# Substitutions in a nanobody against a Eubacteriales nuclease-domain protein

Target sequence: MVIILLSMQSKRQEINTFLGELKKMIGDERFDIENDFVLIRKHKKDEDEEFSTPYTLVQLEYDAEDVVAHLETLSIEDYSETLVDKKDLNPPLLFVFGKMINGKQVYIKLKIKGDSARFVLCVSFHYAKHPMRFPYA

Starting nanobody sequence: EVQLVESGGGLVQPGGSLTLSCAASGFTLSASFNAWYRQAPGKKRELVAGIFSVDSPVYMDSVKGRFTISRDNAKNSVYLQMNSLRAEDTAVYYCAALNFVVNFTVYWGQGTLVTVSS

Computed backbone of the complex, before any changes:
Amino acid sequence: MVIILLSMQSKRQEINTFLGELKKMIGDERFDIENDFVLIRKHKKDEDEEFSTPYTLVQLEYDAEDVVAHLETLSIEDYSETLVDKKDLNPPLLFVFGKMINGKQVYIKLKIKGDSARFVLCVSFHYAKHPMRFPYA
Amino acid sequence: EVQLVESGGGLVQPGGSLTLSCAASGFTLSASFNAWYRQAPGKKRELVAGIFSVDSPVYMDSVKGRFTISRDNAKNSVYLQMNSLRAEDTAVYYCAALNFVVNFTVYWGQGTLVTVSS
């Protein structure tokens, strides 16, 4: 099957709404990183190691708390694109951000998931292999 | 109460056409992503067509040129025009909406069966 990778630009208001919900969740005193945050640490088979999440976390010496701290400070100017998630249709969309950390661009890919117990899923937190676009910068 | 109600499915011969409709109630379909998915027996549910808030449509390769997704905001409805139908298009078709206003949930309809057979 040909991989269908669909990229689009969400409206500014939609990204502001997503960031508002993200910050509301992270800023809640009941937010618990072990239960309310999932960081995907897998190295993909054909992925360059130096642009992988495990490599990036080692280089930055970051744990999950450090990642969450950076997610809390994301702004509309950091938004890059919206992707259709081929692996998880609930929900089907992923939101991509880019943030400069220690002089290097970090690619961040996120969604908010769950029914009654909502959690933040960070699918990617890695050095960007290619230049990123920022439509609202 | 949020509901998505599909209609328009049925039995059609190869080469025929059907129009699927999805009417939303309890929220506005101008959410950022509205889509049709399908599930054939023994297969995983797959995206058929989607339409983004900027009215930009996307299609899986096998339906491109044959299917057209559209949205009518005044009727709070999304449609799938299916032309030149093939046996491989036989599936249950589901309407889906991702609502950024409420809490980023995906709402699913109950599905409408399309059978393409002689």

The target was a Phage-Barnase-EndoU-ColicinE5/D-RelE like nuclease 3 domain-containing protein from Eubacteriales, or possibly one domain of it. All structures and binding outcomes here were computed, and none came from an assay. Residues are numbered sequentially along each chain, not by an antibody scheme.

At the starting site, binder F33 (CDR1), F52 (CDR2), L98 and F100 (CDR3) converged on L93 in a target strand. Binder F104 lay against helical target residues T17, F18 and E21, while binder S53 hydrogen-bonded to target E14. Among the target's loops, K11 met binder V54, and P91 and P92 met binder V106.

## S32H/V54W

The predicted effect of S32H/V54W was a decrease in binding relative to the starting design, which was retained. Binder S32 had made no consistent contact, while V54 had rested against target K11. The mutant could not be placed confidently on the target. Tryptophan may have been too bulky there, but its effect could not be separated from the histidine's.

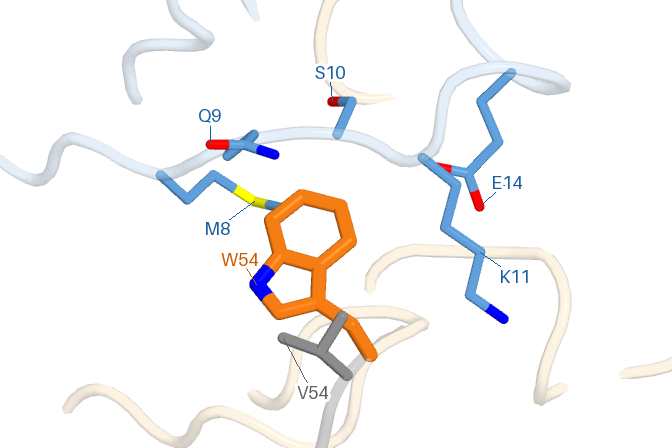
V54W is overlaid on the earlier pose near target M8, K11 and E14, with the old side chain gray, the new one orange and target residues blue. The close-ups each come from a single predicted structure, whose polar contacts are dashed; the text goes by what most predictions agree on, which may be fewer bonds.

## A31N/S56T/T105N

The predicted affinity conferred by A31N/S56T/T105N exceeded that of the starting design, and all three were carried forward. Binder positions 56 and 105 had lacked steady contacts. Now T56 lay against target M8, plausibly through its added methyl group, and N105 grazed target G114 and D115. Binder N31 brushed target K11 and E14, where alanine had reached only E14. No substitution could be credited alone.

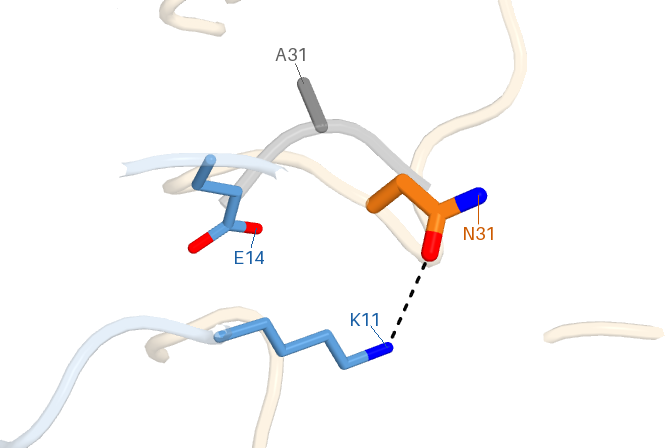
A31N is shown with target K11 and E14.

## V54D/T56A/V106I

With V54D/T56A/V106I in place, predicted binding was far weaker than for the best design so far. The original residues had contacted target K11, M8 and the N90–P92 loop, respectively, and no reliable pose emerged after the change. Aspartate can pair with lysine, but any such attraction to target K11 apparently failed to rescue this combination.

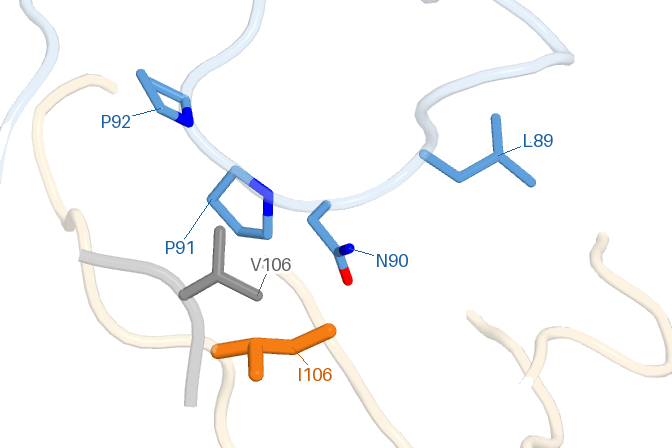
V106I is shown with target L89, N90, P91 and P92.

## F104N/N105M

When introduced into the best design so far, F104N/N105M was predicted to impair binding. Binder F104 had covered target T17, F18 and E21, whereas N105 had only skimmed target G114 and D115. The mutant's placement was uncertain, but trading an aromatic ring for a small amide plausibly cost nonpolar contact with the helix.

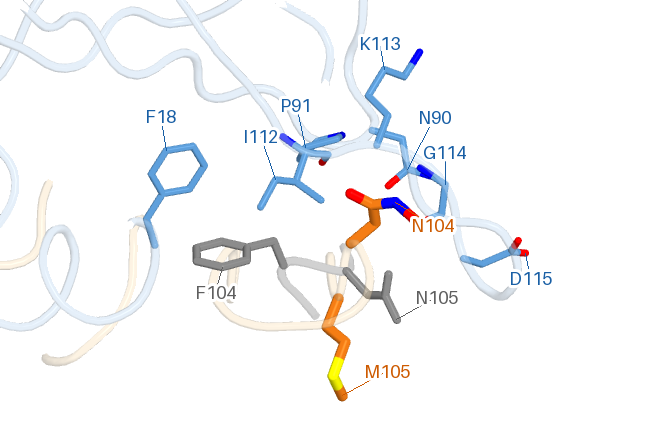
F104N/N105M is shown with target F18, I112, G114 and D115.

## N31D/N103E

The computed change for N31D/N103E was a drop in binding from the best design so far. Binder N31 had lightly touched target K11 and E14, and binder N103 had grazed target R118. Both new acids might have found a positive partner, but there was no dependable pose to show salt bridges or explain the loss.

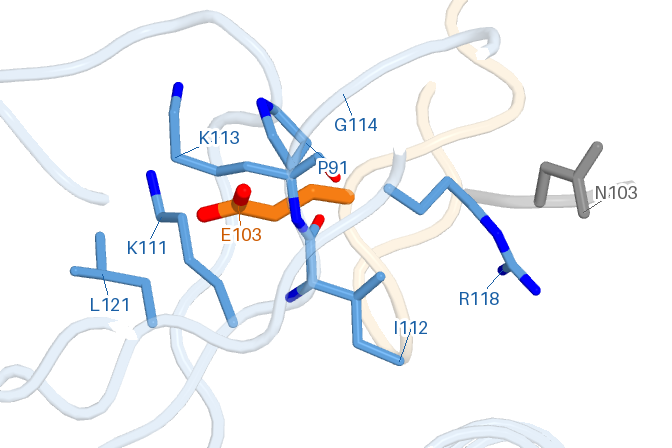
N103E is overlaid on the earlier pose near target K111, K113 and R118.

## F100L

The modelled affinity with F100L surpassed that of the best design so far, and the substitution was kept. In CDR3, phenylalanine had contacted target E14, L93 and F95. Leucine retained only E14, while binder L98 gained target P91. The contacts did not readily explain the improvement, though a smaller side chain may have let the loop settle better.

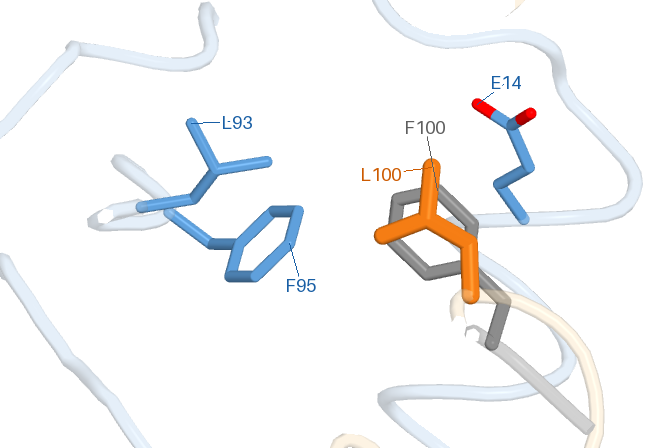
F100L is shown with target E14, L93 and F95.

## T28S/V101L

With T28S/V101L, binding was predicted to be stronger than for the best design so far, and both were carried forward. Binder V101 had just reached target T17, whereas the longer leucine lay along target Q13 and E14. Binder N31 gained a hydrogen bond to target K11, and binder L100 took over target F95 from binder F104. Position 28 in CDR1 had no steady contact either way, making V101L the likelier contributor, though it was not tested alone.

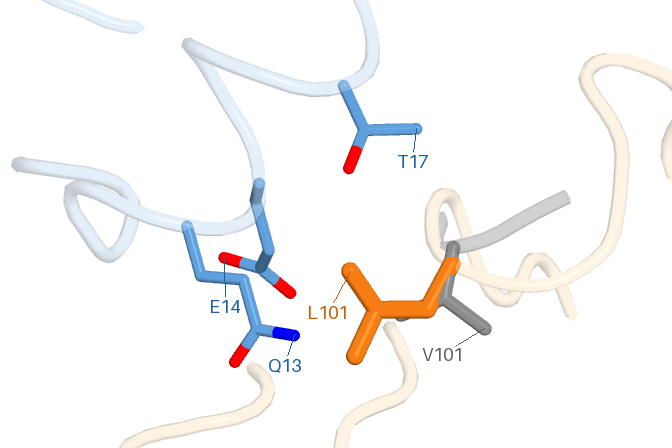
V101L is shown with target Q13, E14 and T17.

## V54T/L98V/F104I

Introducing V54T/L98V/F104I into the best design so far impaired predicted binding. Binder I104 kept the phenylalanine's contacts with target I112 and R118 but lost T17, F18 and E21. Binder V98 held target P92 and gave up L93, while binder position 54 exchanged target K11 for glancing contact with M8 and Q9. Hydrogen bonds to target K11 and D115 also disappeared, leaving several possible causes.

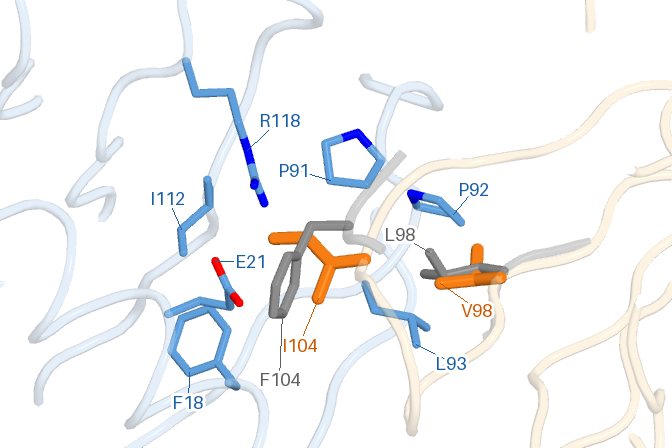
L98V/F104I is shown with target F18, P92, L93, I112 and R118.

## V54T/P57T/F104I

The predicted result of V54T/P57T/F104I was a decrease in binding from the best design so far. Binder T54 met target M8 instead of K11, and binder position 57 remained without a steady partner. Binder I104 kept target E21, I112 and R118 but lost T17 and F18. That loss, shared with the previous mutant, suggested that isoleucine covered the helix poorly.

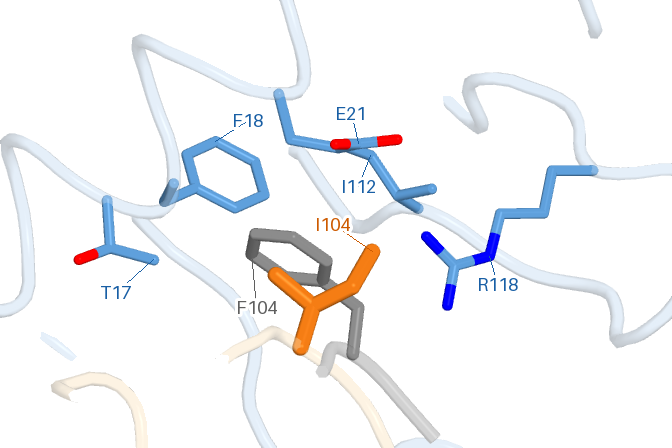
F104I is shown with target T17, F18, E21, I112 and R118.

## L98V/F104I

The computed affinity conferred by L98V/F104I fell far short of that of the best design so far. Binder V98 again lost target L93, and binder I104 lost target T17, F18 and E21. The same pair had fared less badly alongside V54T, suggesting that the threonine helped in that setting.

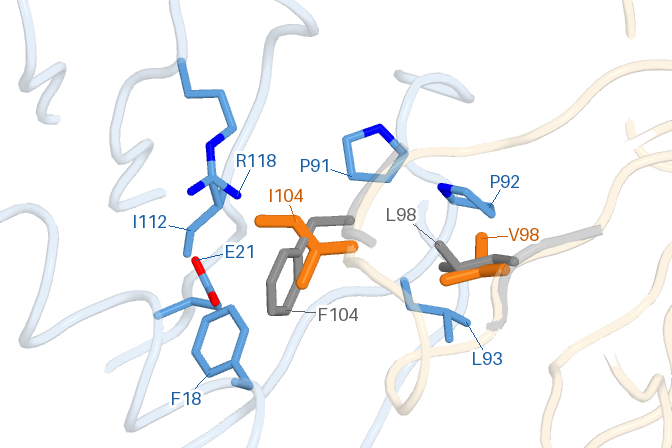
L98V/F104I is shown with target F18, E21, P92 and L93.

## V54T/P57T/L98V

With V54T/P57T/L98V in place, predicted binding was stronger than for the best design so far, and all three were kept. Binder T54 added target M8 to K11, binder V98 retained only target P92, and T57 made no steady contact. Binder N103 gained a backbone hydrogen bond to target R118, while binder F104 gained target F95 and lost E21. Each substitution had previously appeared only alongside F104I, which pointed to the isoleucine as the earlier liability.

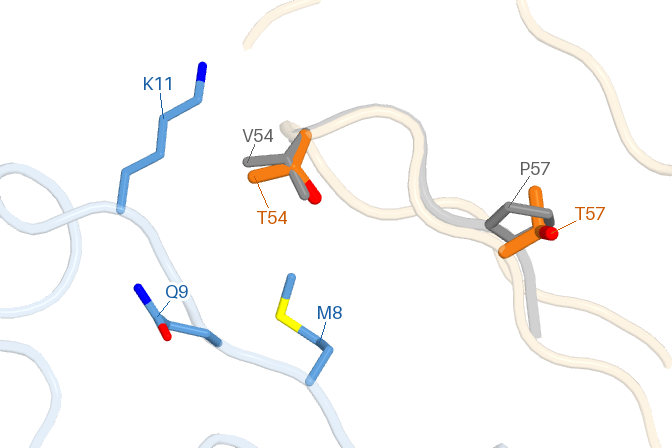
V54T/P57T is shown with target M8, Q9 and K11.

## L100I/V102R/F104G

When added to the best design so far, L100I/V102R/F104G severely impaired modelled binding. Glycine removed the ring that had rested on target T17, F18 and F95, leaving a faint contact with P91. Binder R102 lost the valine's light touch on target T17 and E21. Binder I100 added target L93 and F95, apparently without making up for the other changes.

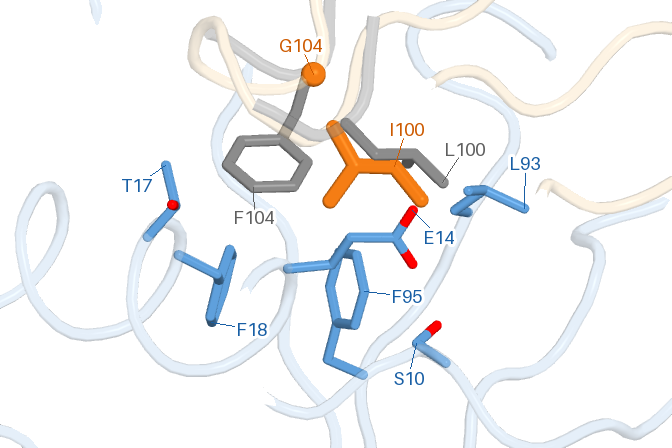
L100I/F104G is shown with target E14, T17, F18, L93 and F95.

## F33I/L100Y

The expected effect of F33I/L100Y was a large decrease in binding from the best design so far. Binder F33 had covered the nonpolar target residues V84, P92 and L93, and binder L100 had met target E14. With no trustworthy pose, both the loss of a ring at position 33 and the extra bulk at position 100 remained plausible causes.

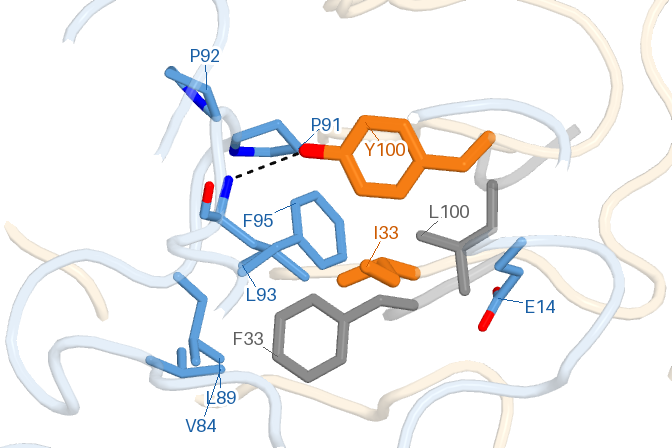
F33I/L100Y is shown with target E14, V84, P92 and L93.

## V106W

The predicted affinity with V106W trailed that of the best design so far by a wide margin. This CDR3 valine had fitted against target N90, P91 and P92, and the mutant could not be positioned reliably. Consecutive prolines stiffen a loop, so the target may have been unable to make room for tryptophan.

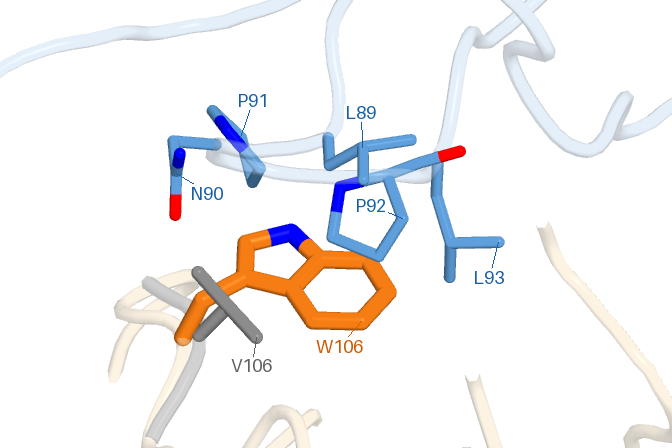
V106W is overlaid on the earlier pose near target N90, P91 and P92.

## F104I

With F104I alone, computed binding was far weaker than for the best design so far. The side chain left target T17, F18 and F95 for I112 and R118. Hydrogen bonds from binder N103 to target R118 and from binder W108 to target N90 were also lost. A branched aliphatic group probably could not reproduce the fit of a flat ring against the target's two phenylalanines.

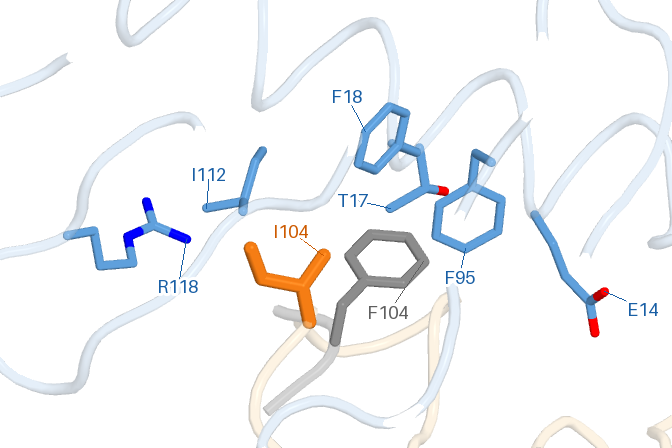
F104I is shown with target T17, F18, F95, I112 and R118.

## F52V

When introduced into the best design so far, F52V was predicted to weaken binding. This CDR2 phenylalanine had spanned target M8 and V84, whereas valine reached only M8. Binder F33 gained contact with target M8, which apparently did not compensate for the shorter reach.

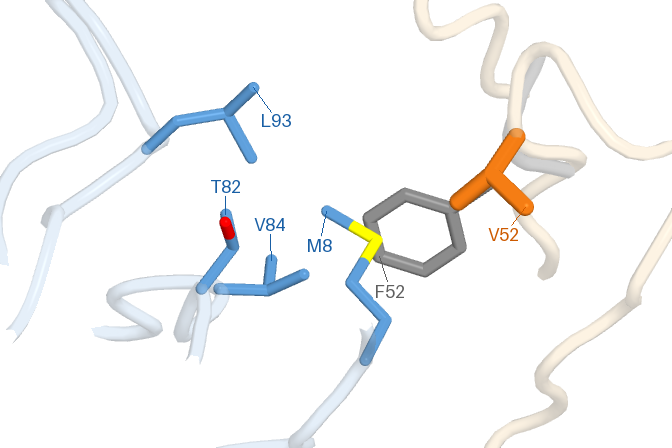
F52V is shown with target M8, T82, V84 and L93.

## T54F/L101Y/N103W

The predicted change for T54F/L101Y/N103W was a steep fall in binding from the best design so far. Binder T54 had contacted target M8 and K11, L101 had met target Q13 and E14, and N103 had made a backbone hydrogen bond to target R118. Three new aromatic side chains may have crowded the interface, but no credible pose was available to locate a clash.

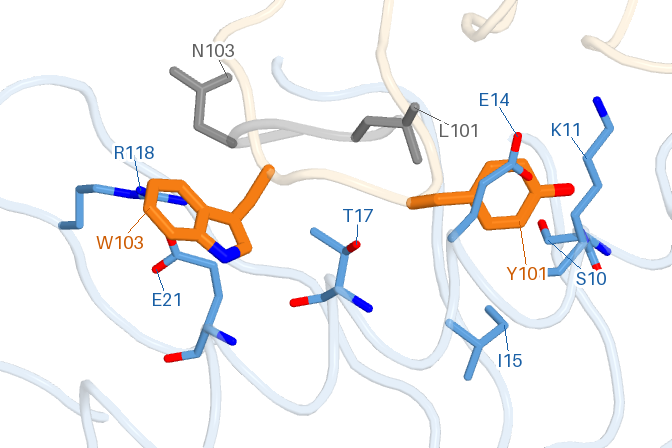
L101Y/N103W is overlaid on the earlier pose near target E14, T17, E21 and R118.

## T28S/A31N/V54T/S56T/P57T/L98V/F100L/V101L/T105N

The best design overall carried these nine substitutions. It was predicted to bind far better than the starting nanobody, with moderate confidence in the modelled interface.

Final sequence: EVQLVESGGGLVQPGGSLTLSCAASGFSLSNSFNAWYRQAPGKKRELVAGIFSTDTTVYMDSVKGRFTISRDNAKNSVYLQMNSLRAEDTAVYYCAAVNLLVNFNVYWGQGTLVTVSS

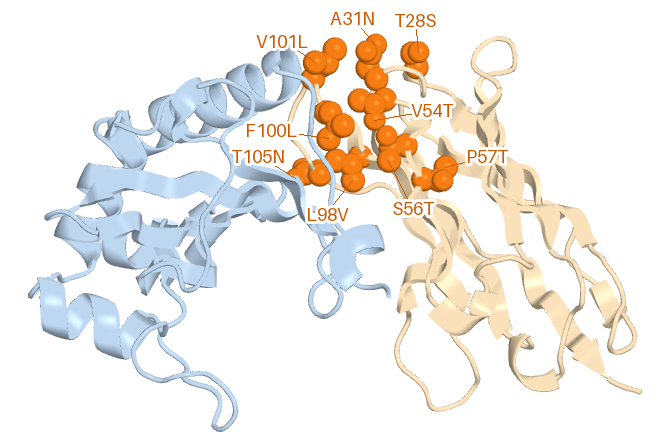
The final complex is shown with the target pale blue, the binder pale orange and side chains that differ from the start as orange spheres.

## What the target wants from a binder

The predictions favored phenylalanine at binder position 104, against target T17, F18 and F95, and at position 52, across target M8 and V84. Single substitutions supported both, most strongly at 104. Binder F33 covered target V84, P92 and L93, although it was never changed alone.

Around these rings, the predictions favored moderately sized binder side chains: leucines at 100 and 101 along the target helix, valine at 106 against the proline loop, and threonines at 54 and 56 beside target M8. Of these, only positions 100 and 106 were tested by single substitutions. Binder S53, N103 and W108 supplied hydrogen bonds to target E14, R118 and N90, respectively, and framework residues Y37, R45 and W108 surrounded target L89.

The predictions disfavored shrinking binder F104 or F52 and placing tryptophan at 106. Combinations that put acids at binder positions 31, 54 or 103, or aromatics at 54, 100, 101 or 103, also fared poorly, although the blame within them remained unresolved.